Fitting a nanobody to ribosomal protein L27

How can a binder cover an oily patch without stranding the charges around it? This site on 60S ribosomal protein L27, from rosid plants, mixes hydrophobic side chains with lysines, arginines and exposed loop backbone, and any polar group taken out of water needs a new partner.

The target sequence was: MVKFLKPNKAVIVLQGRYAGRKAVIIRAFDDGTRDRPYGHCLVAGIKKYPSKVVKRDSAKKTAKKSRVKAFVKMVNYQHVMPTRYTLDVDLKDAVTVESLQAKDKKVAALKETKKRLEERFKTGKNRWFFTKLRF

The starting nanobody was: EVQLVESGGGVVQPGGSLRLSCAASGFFFSESTMSWVRQAPGKGPEWVSWIYLDGDKKFYADSVKGRFTISRDNSKNTLYLQMNSLRPEDTALYYCATDSYSENRLFSSSQGTLVTVSS

Folding the sequences together gives this model.
Amino acid sequence: MVKFLKPNKAVIVLQGRYAGRKAVIIRAFDDGTRDRPYGHCLVAGIKKYPSKVVKRDSAKKTAKKSRVKAFVKMVNYQHVMPTRYTLDVDLKDAVTVESLQAKDKKVAALKETKKRLEERFKTGKNRWFFTKLRF
Amino acid sequence: EVQLVESGGGVVQPGGSLRLSCAASGFFFSESTMSWVRQAPGKGPEWVSWIYLDGDKKFYADSVKGRFTISRDNSKNTLYLQMNSLRPEDTALYYCATDSYSENRLFSSSQGTLVTVSS
């Protein structure tokens, strides 16, 4: 239970608005908290996936294709499926439990998450995470 | 190459039972999260159940809890879904899926196995 749902683990969200979306665990609460007395985790995921970028694209076209929209969410362990993949983008200082308590903090967290995910995508690493899951 | 072959679907009356099987090859089955995903006509995919490595953790969608049982036999590289007390709303194409598929697909089969529950 606990060890397969840990920071940097990539998961698939199974229920809700973002069902089928890929996300990464930022922080895990295996024993729960007073407000959430069950295993749960803080995740950041991809709301809108970037497009494939090729070397012949202009700098302007590359920037447009590399855009990511993110989401941040607290999710019950039962609503994510663990995968074999990891994503080692450091998001701990950008996305916290407090980030979800106020709209202005959430907007700031989303902006920073978007920036860091776009930077990782542009390196060409973690292509699985940045590719929309097909059914 | 990853291959997943589903079987065991068919036509059954409400209240009936079916057992689905999924034969897997081309990856380390015992190290993969396996799942059953279904797609009813005109609807998006629904995760029905998943099972971790040695069967130590399982998940069921609320719509099937208490009626469906997922299991795996790692020695035979086979995934199972026992479906009891079937209802018309369980009618769908059923696919097995693995997190080891390299093309960002959860399932390799284009057809799955069809379950039809009708009176």

Numbering is sequential along each chain rather than by an antibody scheme. All structures and outcomes were computed from modelled complexes, not measured.

In the starting model, nanobody W47 lay against target I12, L14, G20, L133 and F135, while nanobody W50 covered target F4, L14, M81 and P82. The three binding loops, CDR1 to CDR3, added packing and hydrogen bonds. Each mutant was compared with the current lead, initially this design.

L106Y, in CDR3, was predicted to be neutral and was not kept. Tyrosine preserved leucine's contacts with target L133 and F135 and also reached I12, but nanobody N104 lost its backbone hydrogen bond to target R134. The gain and loss may have cancelled.

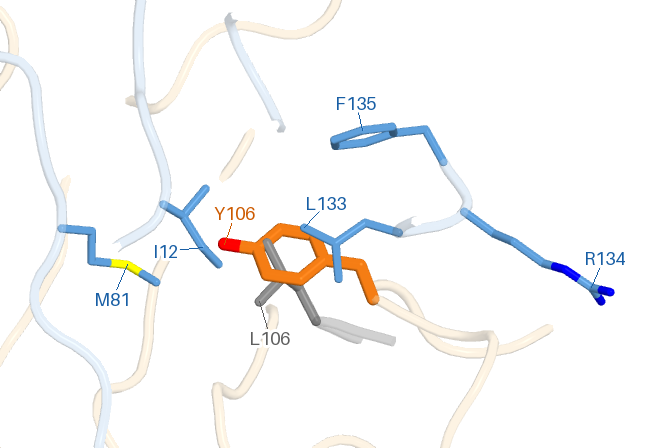
L106Y, with the old side chain gray, the new one orange and target residues, including I12, L133 and F135, blue. Dashes in these pictures mark polar contacts in a single prediction; the text counts only contacts that most of the models share.

D99N, also in CDR3, ranked lower. Aspartate had rested against target T83 and hydrogen-bonded to the backbone of R84, whereas the mutant could not be placed reliably. Asparagine is almost the same size, which suggests that the negative charge mattered.

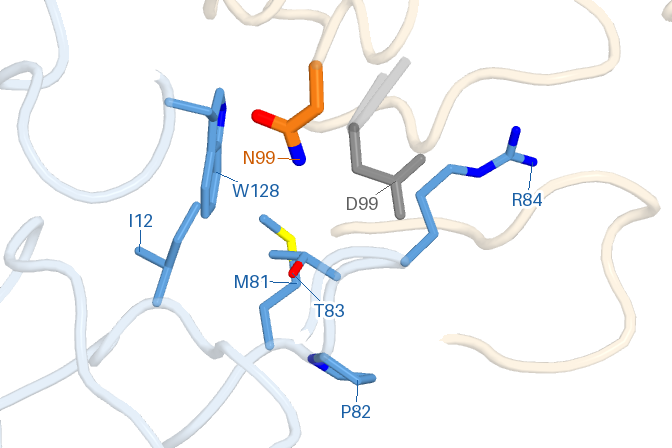
D99N beside target T83 and R84.

T33W, in CDR1, was predicted to destabilize the complex severely. Threonine had touched target M81 and hydrogen-bonded to the backbone of P82. The new binding geometry was uncertain, but a bulky indole probably could not fit where that small side chain had sat.

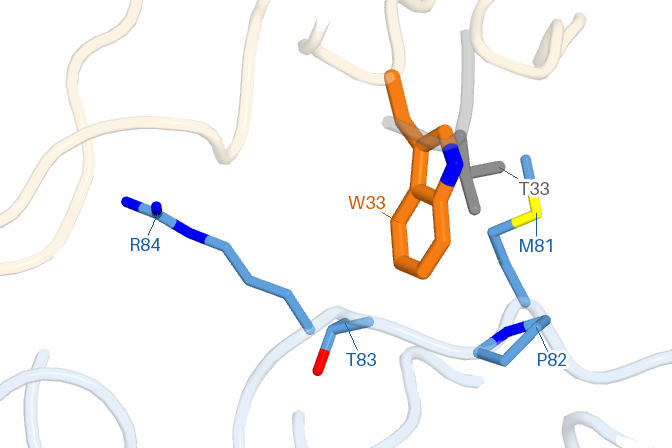
T33W near target M81 and P82.

Combining Y52R and K57M in CDR2 with R105D in CDR3 reduced predicted binding. Y52 had contacted target F4 and P82, K57 had lain along target M1 and F4, and R105 had sat against the like-charged target R134. Reversing that charge looks attractive on paper, but with three substitutions and no dependable model, its effect could not be separated.

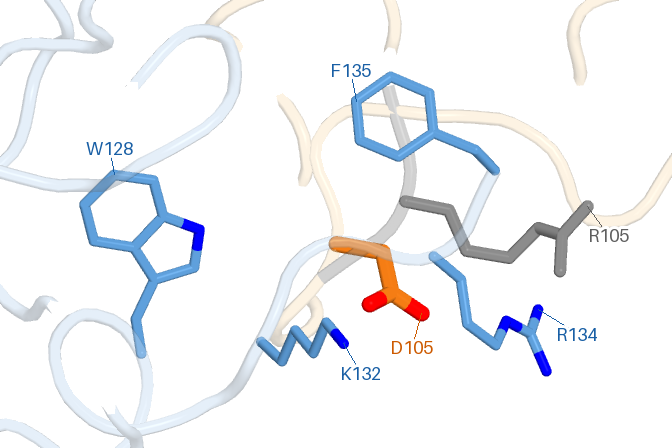
R105D with target K132, R134 and F135.

D99Q was predicted to be deleterious. No trustworthy arrangement emerged to replace aspartate's contacts with target T83 and R84. Glutamine is longer than asparagine but equally uncharged, again pointing to a role for the carboxylate.

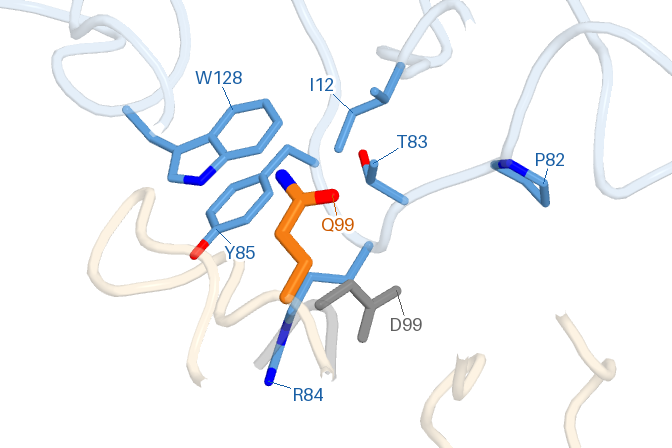
D99Q laid onto the earlier design's pose, near target T83, R84 and Y85.

F59L, just beyond CDR2, ranked higher and became the current lead. Phenylalanine had contacted target L14 and Q78; leucine met target F4 instead, and the nanobody shifted. Its E31 backbone gained a hydrogen bond to target R84, and its S35 and V37 reached target M81 and L14, while its T33, P45 and W47 gave up some packing. The benefit may have come from the overall repositioning.

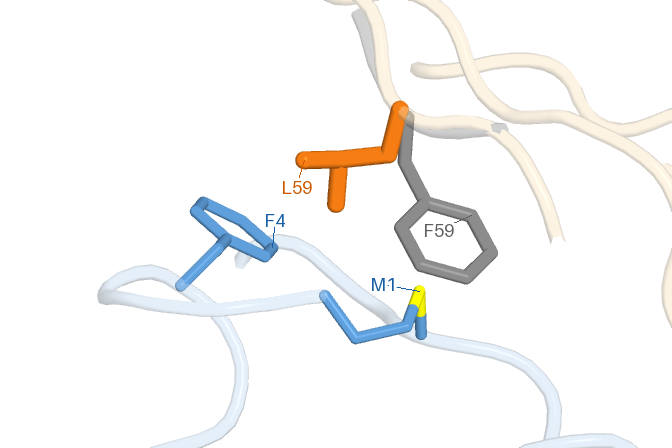
F59L beside target M1 and F4, with the old binder laid onto the new pose.

Together, L53I in CDR2 and D99Y and L106W in CDR3 were expected to reduce affinity sharply. L53 had only grazed target R84, but D99 had hydrogen-bonded to target R84 and Y85, and L106 had nestled against target I12, M81 and F135. Two large rings may have crowded CDR3, although the model was too uncertain to show it.

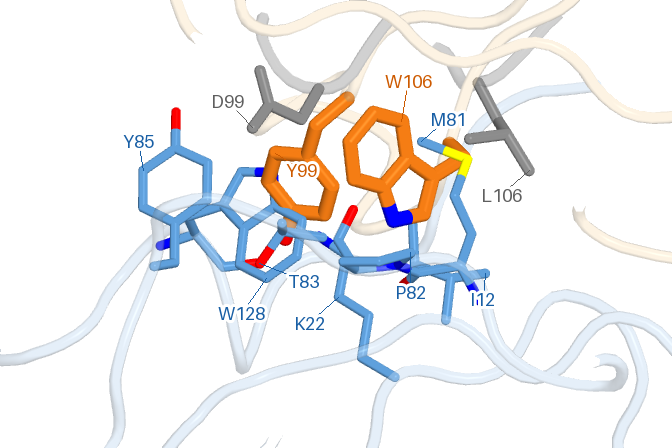
L106W and D99Y laid onto the earlier design's pose, among target I12, M81, T83 and Y85.

The mutant carrying L53H, R105Q and L106Y ranked far lower. None of the new side chains held a consistent contact, so the repulsion between R105 and target R134 was gone, but so was leucine's hydrophobic packing. Nanobody N104 also lost its backbone bond to target R134. L106Y alone had been neutral in the starting design, so its companions or the shifted geometry may have made the difference.

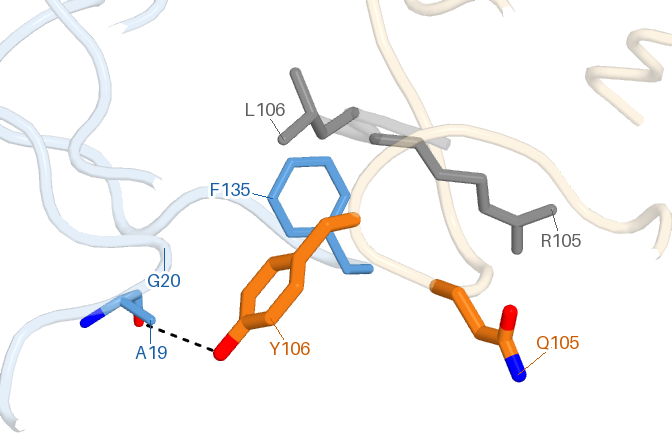
L106Y and R105Q with target A19, G20 and F135, the old binder laid onto the new pose.

With L106F alone, predicted binding was reduced. The ring kept target I12 and M81 but exchanged F135 for L133. Elsewhere, nanobody N104 gained contacts with target K22 and T131, and nanobody E46 left target Q78. Losing F135, which the neutral tyrosine mutant had retained, is one plausible explanation.

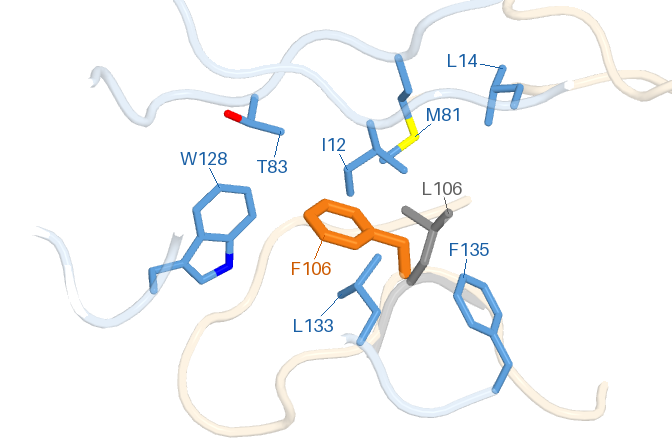
L106F among target I12, M81, L133 and F135.

Y52W was predicted to stabilize the complex and was carried forward with F59L. In the shifted arrangement, tyrosine had merely brushed target R84. Tryptophan lay against both F4 and R84, and nanobody N104 picked up target L133. The broader ring, well suited to aromatic and arginine neighbours, probably filled a gap.

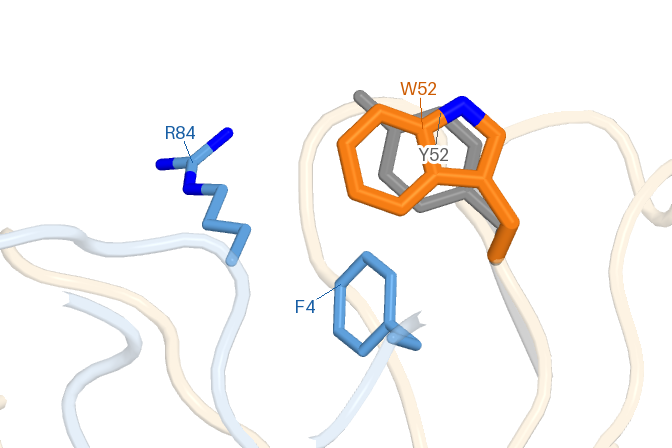
Y52W with target F4 and R84.

S32D in CDR1, with Y101G and R105S in CDR3, was predicted to be strongly deleterious. D32 turned a faint contact with target R84 into a salt bridge, and position 105 stayed marginal. Glycine, however, could not replace the ring of Y101 against target Y85 and W128. Lost packing and a looser loop may have outweighed the new charge pair, though no substitution was tested alone.

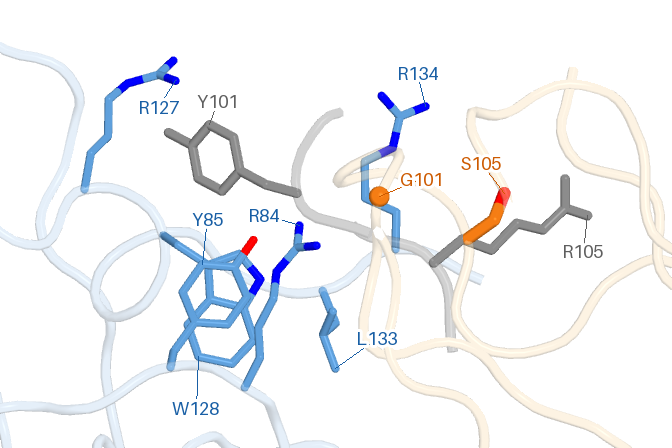
Y101G and R105S near target R84, Y85, W128 and R134.

Predicted binding was greatly reduced by L53K, T98W and Y101M together. L53 and T98, the latter at the base of CDR3, had scarcely reached target R84 and M81 respectively, while Y101 had leaned on target Y85 and W128. Without a reliable structure, the contacts could not distinguish between added charge, added bulk and the missing ring.

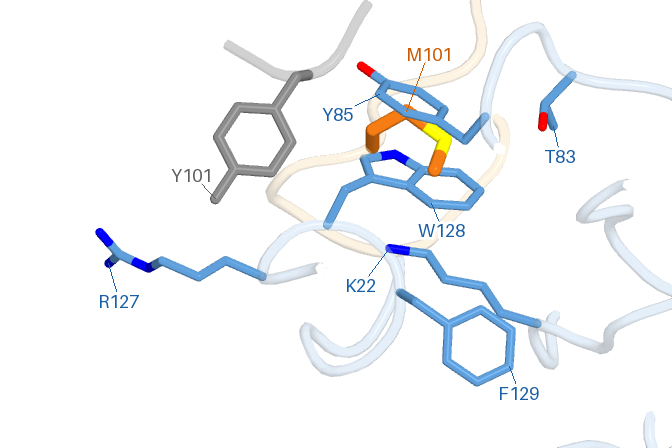
Y101M laid onto the earlier design's pose, near target Y85 and W128.

The combination of K57Y, L59F and N104D was expected to enhance affinity and became the current lead, retaining W52. Where K57 had lacked a steady partner, tyrosine contacted target F4 and hydrogen-bonded to the backbone of M1. The restored F59 left target F4 for L14 and Q78. In CDR3, D104 gave up asparagine's contacts with target K22, K132 and L133, but kept the backbone bond to R134 and added a salt bridge to it. The nanobody shifted again, returning its T33 to target M81 and P82 and its P45 to target F135, while its E31 and S35 lost contacts. The credit belongs to the set as a whole.

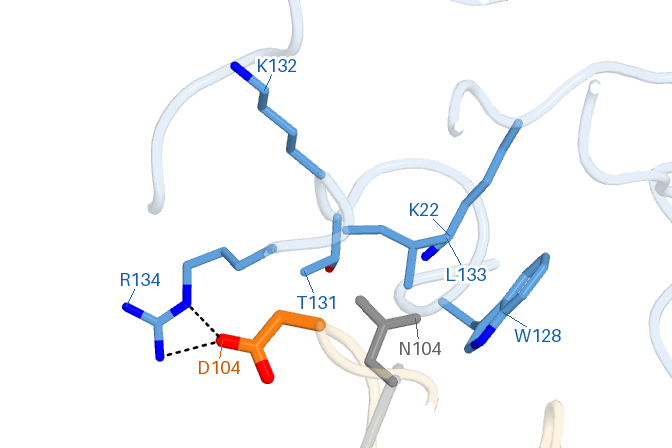
N104D among target K22, K132, L133 and R134.

T33S ranked far lower. Threonine had packed against target M81 and hydrogen-bonded to the P82 backbone; serine hardly reached P82. The missing methyl group probably both supplied packing and oriented the hydroxyl. Taken with T33W, this suggested a closely fitted position.

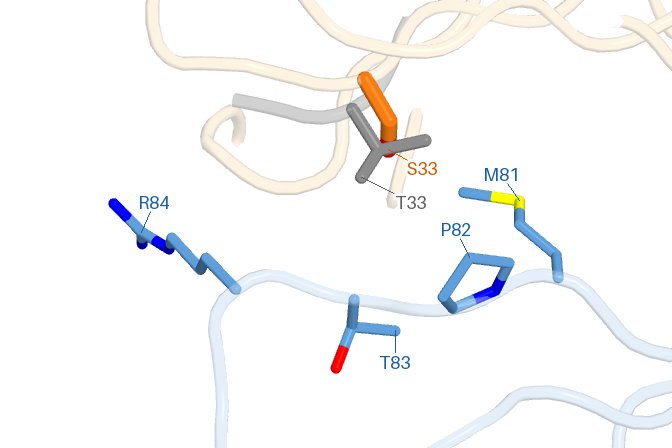
T33S beside target M81 and P82.

F107M, near the end of CDR3, was predicted to destabilize the complex greatly. Phenylalanine had rested on target F135, whereas methionine lay against R134 and the nanobody moved. New contacts included a salt bridge from its E31 to target R84, but its W50 left target F4. The pairing of aromatic rings may have helped anchor the interface.

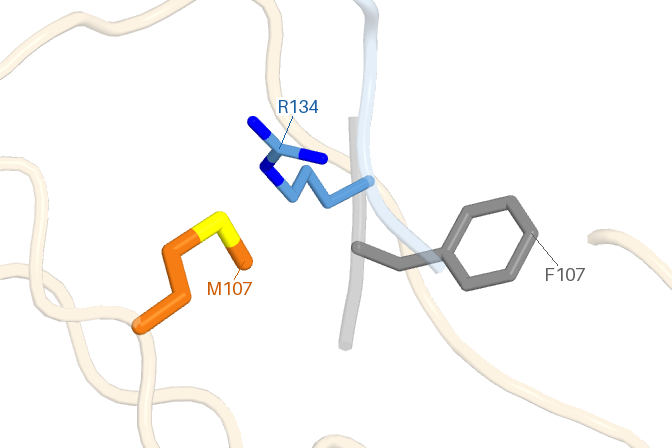
F107M beside target R134, with the old binder laid onto the new pose.

For F107L, predicted binding was much reduced. Leucine still touched target F135, so the contacts alone did not explain the drop. Together with the methionine result, it suggested a need for a flat aromatic face.

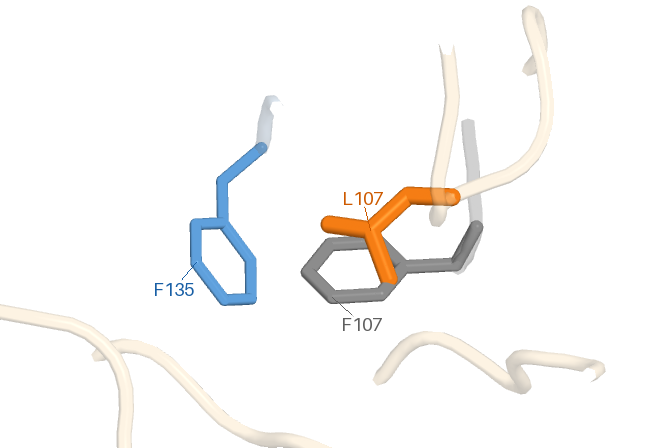
F107L next to target F135.

The best design overall carried Y52W, K57Y and N104D, with position 59 back at phenylalanine, and its confidently modelled complex ranked far higher than the start. Its sequence was: EVQLVESGGGVVQPGGSLRLSCAASGFFFSESTMSWVRQAPGKGPEWVSWIWLDGDYKFYADSVKGRFTISRDNSKNTLYLQMNSLRPEDTALYYCATDSYSEDRLFSSSQGTLVTVSS

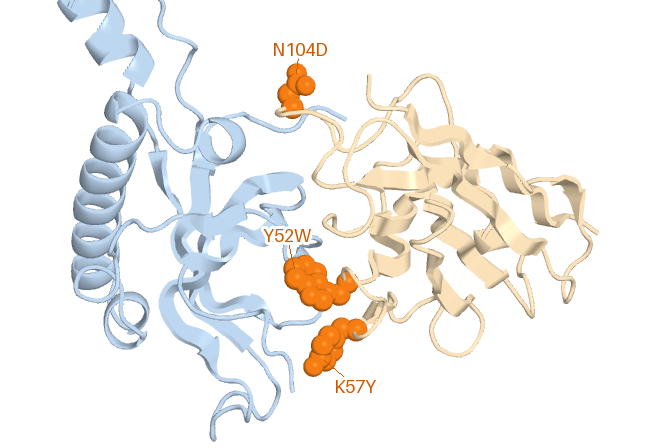
The final complex, with the target pale blue, the binder pale orange and the side chains that differ from the start as orange spheres.

Against this target, the predictions favor a broad aromatic surface: nanobody W47, W50, W52, Y57 and F59 over target F4, I12, L14, M81 and P82, with nanobody L106 and F107 at target F135. Tryptophan at 52 had support as a single substitution, as did keeping phenylalanine at 107. Position 59 accommodated leucine or phenylalanine in different arrangements, and W47 and W50 were never varied.

Around that surface, they favor short, precisely placed polar side chains: threonine at 33 for the target P82 backbone, aspartate at 99 for the target R84 backbone and, on the evidence of a combined mutant, aspartate at 104 facing target R134. They argue against resizing position 33, neutralizing 99 or making 107 aliphatic. Rings at 106 offered no predicted gain, and both combinations that removed Y101 ranked far lower, even the one that formed a new salt bridge.